Antibody Fv design against an Alicyclobacillus ligase

The target was UDP-N-acetylmuramoylalanine--D-glutamate ligase from Alicyclobacillus, possibly just one domain of it.

Target sequence: MESIKKLEVCISNLEVGTQMVWDRIGELFPDIRLIRWGCLGYCHRCIHVPYVLLNDTEYIEAQTVEELLEKVIDRIEKGSVHE

Starting Fv: VH: QVQLQQSGADLVRPGASVKLSCTASGFKYAVRGMHWVKQRPEQGLEWIGRIRPGLGLTKYAPKFQDKATLTADTSSNTAYLQLSSLTSEDTAVYYCGRQFKAISWGQGTTLTVSS VL: DIVMTQSQKLMSTSVGDRVSITCKASQIVGEDVAWYQQKPGQSPKPLIYLASNRATGVPDRFTGSGSGTDFTLTINNVQSDDLADYFCLQDNSESATFGAGTKLELK

The two are predicted to dock like this:
Amino acid sequence: MESIKKLEVCISNLEVGTQMVWDRIGELFPDIRLIRWGCLGYCHRCIHVPYVLLNDTEYIEAQTVEELLEKVIDRIEKGSVHE
Amino acid sequence: QVQLQQSGADLVRPGASVKLSCTASGFKYAVRGMHWVKQRPEQGLEWIGRIRPGLGLTKYAPKFQDKATLTADTSSNTAYLQLSSLTSEDTAVYYCGRQFKAISWGQGTTLTVSS
Amino acid sequence: DIVMTQSQKLMSTSVGDRVSITCKASQIVGEDVAWYQQKPGQSPKPLIYLASNRATGVPDRFTGSGSGTDFTLTINNVQSDDLADYFCLQDNSESATFGAGTKLELK
């Protein structure tokens, strides 16, 4: 199980509400790189639901930004973050 | 590693309320989830809920929504489980658990509700 | 709510055997399943998280498998120290649910 080192967002998705997730994860897990992209390749989802990409490959979405935040934190906690 | 110290055994009367505590050491937490579970004698484990202390986010199992209140004090790394309107069915061992990869559980607090 | 079903409440085995304990979720849960061992008078001890990852200090003879709805804890080369109750747990960002447990005893 790989630890989470990056959280990546699509700039358009920040307007759907993902900015809150970006801000909170940045405050709470300062060792995680936060990366913005113009396009992550999920454009058909980008205007409908908040989502992030973790470690280049792991896609997480939710119906609300609060739910997304909780999913992301849950994933970070279950991953191998250094002791 | 995270070490969890739970409050000591308690004996209370029906109708009262009780507040159980769970103090984490080894890490400071604003965000890590603290789970609470109930185990009645010779029965399985029931999840009560989870709190993320720094965020004030809580989730409860439906069975416990009117019974349990989860709070935390981040300055002391302590989570609390308050149980209200106690009955004999609340007699159990209560565990707290902190997520880091797997959930690691505390030593348990025995609550006895007796008239 | 998600129900986690452990259909066997009691399993009898012998030292050296291979035992498989199963857990079935009432809906798809991905890999959000963990396994715990509990001996009388003790806290639950984590064995497996995210369906297949061993927790720290857990011997290689314990393996977890499955995804979706069907999950298995396999104990190879059962030892007398493995007498315990075994619980599956589904947990995610919304909720958590334990199975009712499987007691493992020696013949």

The site comprised a charged helical stretch from Glu66 to Lys78, the tail ending at Glu83, and nearby Met1, Arg24, Leu28 and Phe29. Binder residues carry H: or L: for the heavy or light chain, and target residues have no prefix. Numbering is sequential along each chain. All structures and binding changes were computed, and none was checked by measurement.

Mutant 1. H:Tyr29Thr with H:Leu55Val was predicted to bind better than the start. In CDR-H2, the leucine had rested on Leu28, whereas the shorter valine met Arg24, Leu69 and Ile73, a largely hydrophobic patch that may suit it. H:29 made no lasting target contact in either form. The pair became the working design.

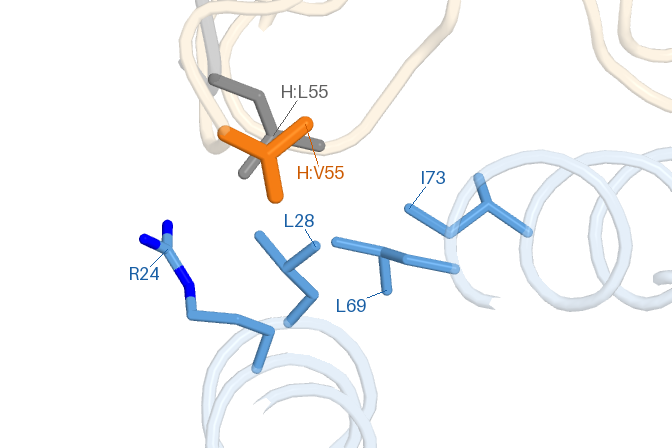
H:Leu55Val near Arg24, Leu28, Leu69 and Ile73, with the old side chain gray, the new one orange and target residues blue. Here and below, any dashes link polar atoms that lie close in one sampled model; the discussion ignores those that don't recur across predictions.

Mutant 2. H:Arg50Leu with L:Asn92Phe ranked far worse and was dropped. The arginine had formed a salt bridge with Glu70, which leucine cannot do, and the asparagine had grazed Asp74 and Lys78. The mutant could not be placed reliably, but adding hydrophobic groups beside these charges was a plausible cause.

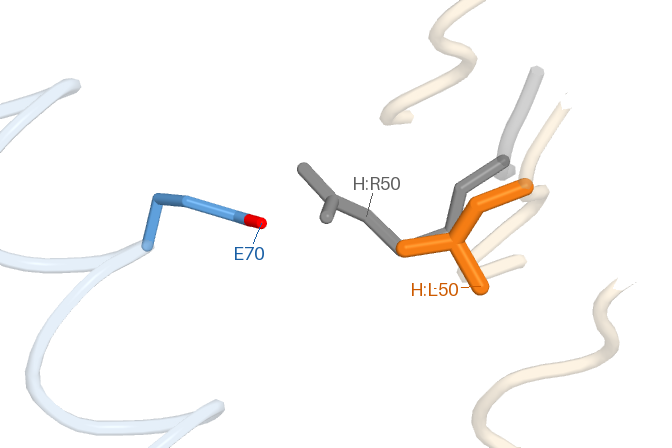
H:Arg50Leu beside Glu70.

Mutant 3. With H:Lys28Thr, H:Arg50Lys, H:Gly54Ala and H:Phe100Ile, computed binding went up. Lysine preserved the Glu70 salt bridge, and alanine kept the backbone hydrogen bond to Arg24. In CDR-H3, isoleucine touched His82, where phenylalanine had also covered Ser80 and Glu83. H:Thr28 only brushed Glu83. These contacts did not explain the gain, and all four mutations were kept.

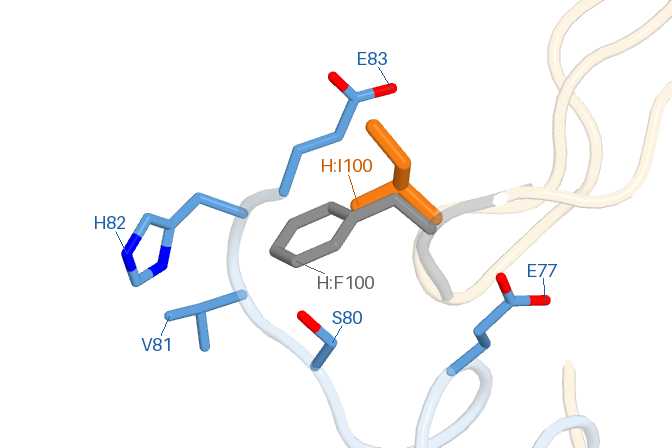
H:Phe100Ile with Glu77 and the tail from Ser80 to Glu83.

Mutant 4. H:Val31Thr with H:Leu57Tyr came out ahead in the prediction. The CDR-H2 tyrosine lay against Glu67 as well as Glu70, which leucine had already reached. A broad, uncharged ring can cover glutamate side chains without repulsion, which may have helped. In CDR-H1, threonine only skimmed Leu28 and Glu77, whereas valine had sat against Leu28 and Phe29. Both were carried forward.

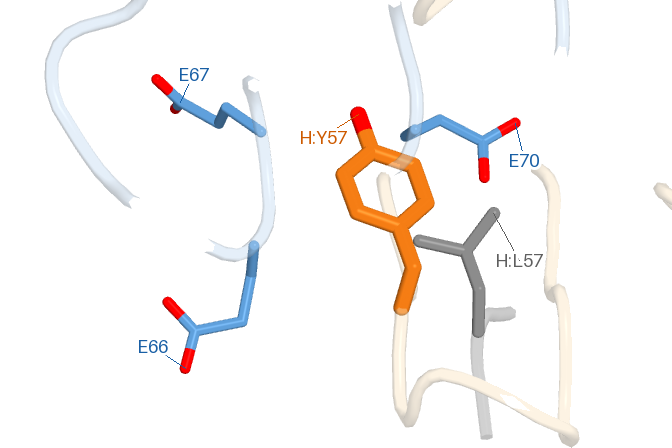
H:Leu57Tyr beside Glu66, Glu67 and Glu70.

Mutant 5. H:Gly33Ala with H:Gln99Gly left predicted binding about level. The new alanine grazed Glu70. The glutamine had only glancing contacts with Asp74, Glu77 and Lys78, so its removal probably cost little. Elsewhere, a salt bridge from L:Glu94 to Lys71 appeared while that from L:Asp91 to Lys78 went. Neither mutation was kept.

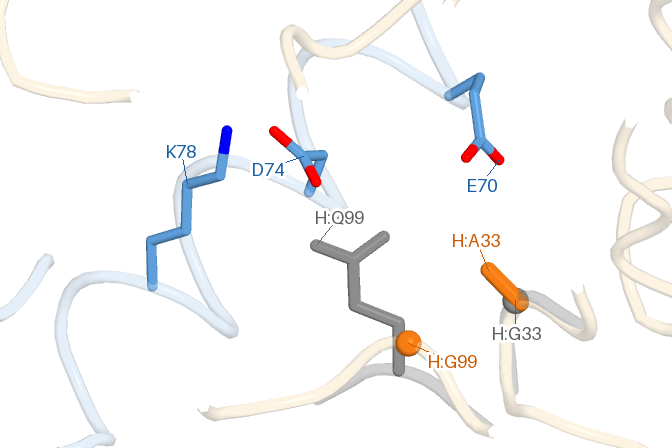
H:Gln99Gly and H:Gly33Ala near Glu70, Asp74 and Lys78.

Mutant 6. H:Gly33Ala, L:Glu31Asp and L:Glu94Thr together were predicted to boost binding. The CDR-L3 glutamate had sat close to the like-charged Glu67. Threonine touched that residue and kept contact with Lys71, so relief of repulsion was a reasonable explanation. Neither H:Ala33 nor L:Asp31 engaged the target consistently. All three entered the working design.

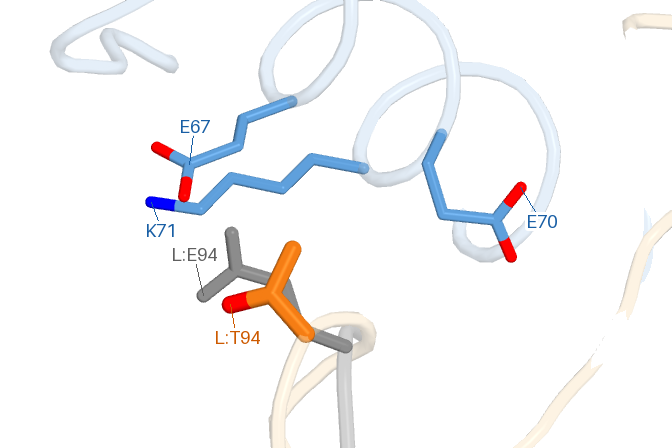
L:Glu94Thr near Glu67, Glu70 and Lys71.

Mutant 7. H:Gln99Gly with L:Ser95Pro was predicted to diminish binding sharply and was discarded. Glycine lost the faint contacts with Asp74 and Lys78, and L:95 stayed off the target. Because H:Gln99Gly had been tolerated in mutant 5, albeit in a slightly different background, suspicion fell on the proline, which might have distorted CDR-L3. Nearby L:Ser93 did lose touch with Lys71.

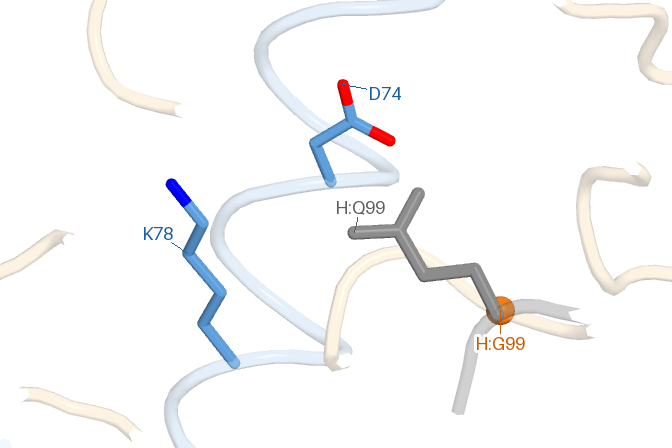
H:Gln99Gly near Asp74 and Lys78.

Mutant 8. H:Ile103Leu with L:Gly30Asp ranked about the same. Neither position had a lasting target contact before or after, consistent with the flat result. The working design was unchanged.

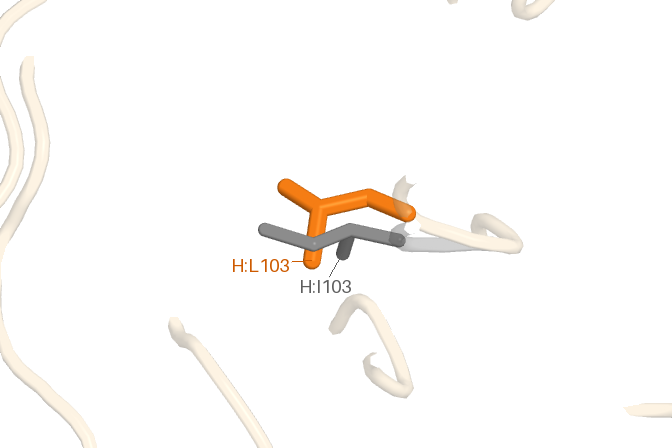
H:Ile103Leu, with no target residue close enough to draw.

Mutant 9. H:Tyr57Glu with H:Lys101Trp fell far behind in the prediction. The glutamate gave up tyrosine's contact with Glu66 and put a negative charge against Glu70. Tryptophan lay on Glu77, Lys78 and Val81 but lost the lysine's hydrogen bond to the Ser80 backbone. Either the repulsion or the lost bond could have been responsible, and both mutations were dropped.

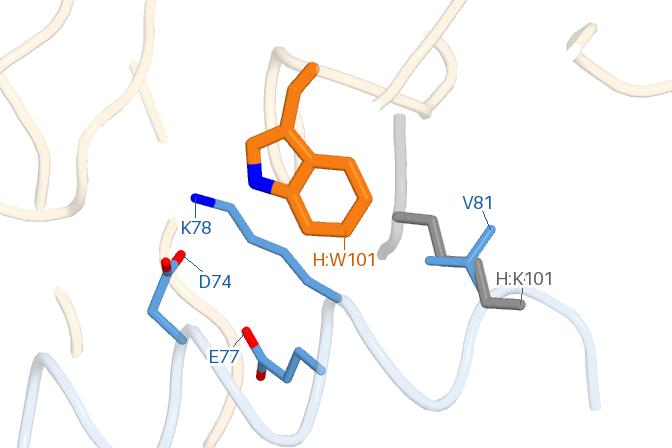
H:Lys101Trp near Asp74, Glu77, Lys78 and Val81, with the old binder laid onto the new pose.

Mutant 10. H:Arg32Tyr with L:Ser93Asp ranked better. In CDR-L3, aspartate traded serine's hydrogen bond to Asp74 for a salt bridge with Lys71, despite the nearby negative charge of Glu67. The tyrosine gave up arginine's salt bridge with Glu77 and found no regular partner, while H:Arg52 shifted from Glu77 to Asp74. The new charge pairings may have outweighed the losses. This became the working design.

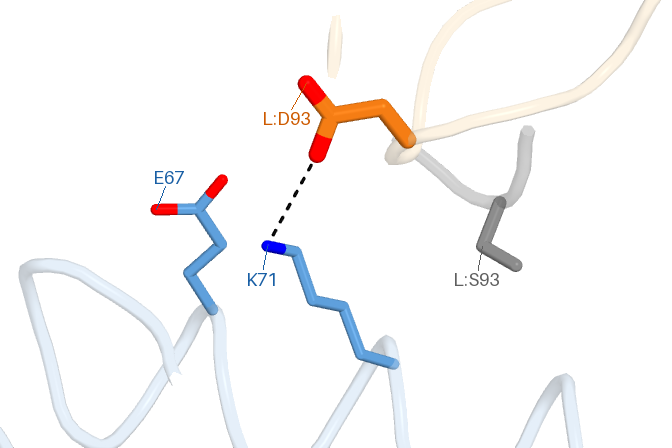
L:Ser93Asp near Glu67 and Lys71, with the old binder laid onto the new pose.

Mutant 11. Computed binding went down with L:Tyr49Phe and L:Asp93Gly. Glycine removed the Lys71 salt bridge and merely brushed Glu70 and Asp74. At framework position L:49, the ring's contact moved from Glu83 to Met1. The salt bridge from L:Asp32 to Lys78 also disappeared. Weaker pairing with the target's lysines was a likely cause, and the pair was set aside.

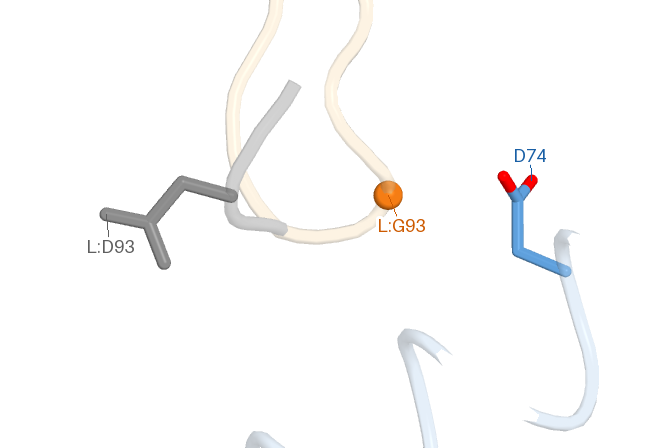
L:Asp93Gly near Asp74, with the old binder laid onto the new pose.

Mutant 12. H:Tyr57Glu, L:Thr56Ile and L:Thr94Ser were predicted to bind far worse and were not kept. No dependable complex emerged, so only the old contacts offered clues. Glutamate again replaced the ring beside Glu66 and Glu70. Isoleucine lacked the hydroxyl with which L:Thr56 had bonded to Glu83, and serine offered less surface to Glu70 and Lys71.

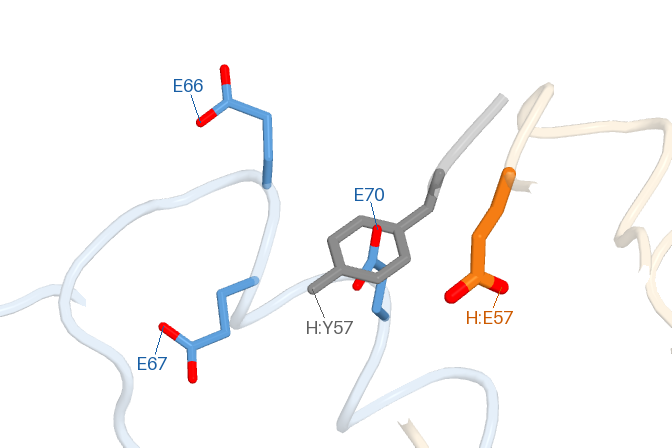
H:Tyr57Glu beside Glu66, Glu67 and Glu70.

Mutant 13. H:Tyr57Leu with H:Ala102Leu ranked much worse. H:Leu57 still met Glu66 and Glu70, while H:Leu102 lost alanine's light touch on Glu83. The hold on the tail loosened as H:Ile100, H:Lys101 and L:Thr56 all lost contacts there. Extra bulk in CDR-H3 may therefore have mattered alongside removal of the ring. Both mutations were discarded.

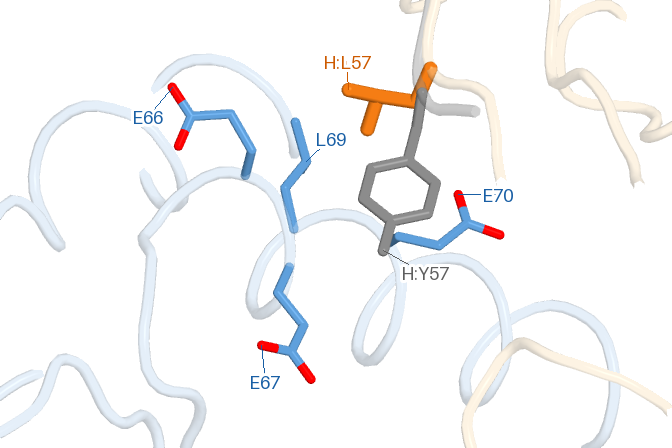
H:Tyr57Leu near Glu66, Glu67, Leu69 and Glu70.

Mutant 14. For H:Arg52Tyr with H:Lys101Tyr, computed binding dropped steeply. The arginine had bridged Glu70 and Asp74 while resting on Ile73, and the lysine had touched Lys78 and bonded to the Ser80 backbone. The mutant's placement was too uncertain to interpret, but losing positive charges at an acidic site probably hurt. The working design stood.

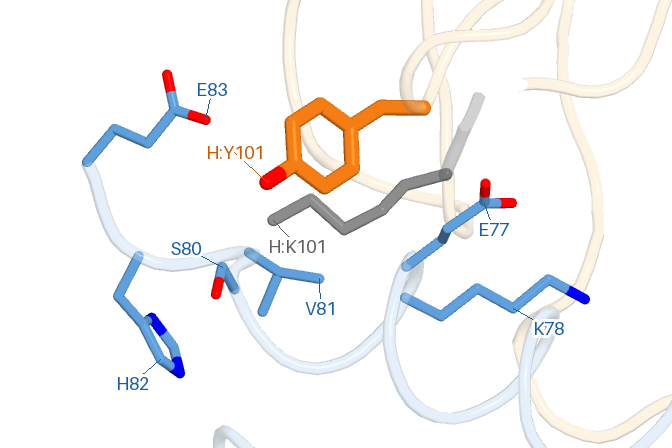
H:Lys101Tyr with Glu77, Lys78 and the tail from Ser80 to Glu83.

Mutant 15. H:Thr31Leu, H:Val55Asn and L:Arg54Tyr came out well behind in the prediction and were dropped. Leucine kept contact with Leu28 and Phe29 but lost the hydrogen bond that threonine had by then formed with Glu77. Asparagine bonded to Arg24 but left Leu69 and Ile73, probably a poor trade for that hydrophobic patch. L:Tyr54 lost arginine's marginal contact with Glu83.

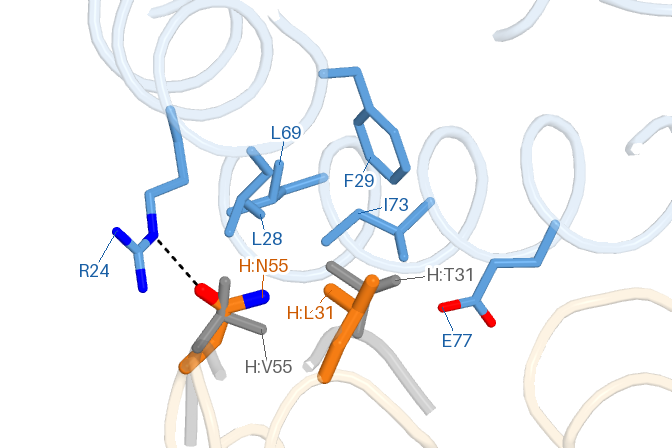
H:Thr31Leu and H:Val55Asn near Arg24, Leu28, Phe29, Leu69, Ile73 and Glu77.

The best design overall was mutant 10, which accumulated the mutations of mutants 1, 3, 4, 6 and 10. It was predicted to bind far better than the start, with a confidently modelled interface.

Final Fv: VH: QVQLQQSGADLVRPGASVKLSCTASGFTTATYAMHWVKQRPEQGLEWIGKIRPAVGYTKYAPKFQDKATLTADTSSNTAYLQLSSLTSEDTAVYYCGRQIKAISWGQGTTLTVSS VL: DIVMTQSQKLMSTSVGDRVSITCKASQIVGDDVAWYQQKPGQSPKPLIYLASNRATGVPDRFTGSGSGTDFTLTINNVQSDDLADYFCLQDNDTSATFGAGTKLELK

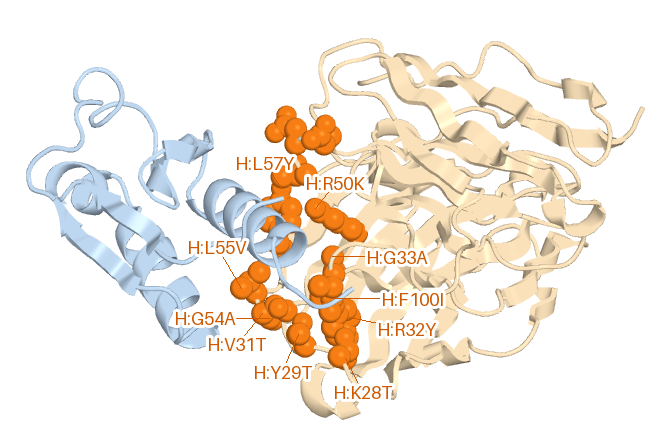
The final complex, with the target pale blue, the binder pale orange and side chains that differ from the start as orange spheres.

No mutation was tested alone, so the preferences for this target were inferred from combinations. The predictions favored positive side chains at H:50 (lysine or arginine) and H:52 (arginine), facing Glu70 and Asp74. They favored aspartates at L:32, L:91 and L:93, paired with Lys78 and Lys71. Around these charges, the preferred residues were tyrosine at H:57 over Glu66 and Glu70, a compact hydrophobe at H:55 on Leu69 and Ile73, and threonines at H:31 and L:94. The modelled tail was held by hydrogen bonds from H:Lys101, H:Arg98 and L:Thr56, with H:Ile100 and L:Tyr49 against Glu83.

The predictions argued against an acid at H:57, uncharged replacements at H:50 or H:52, and aromatic rings at H:101. They also suggested avoiding a polar residue at H:55, extra bulk at H:102, glycine at L:93 and proline at L:95.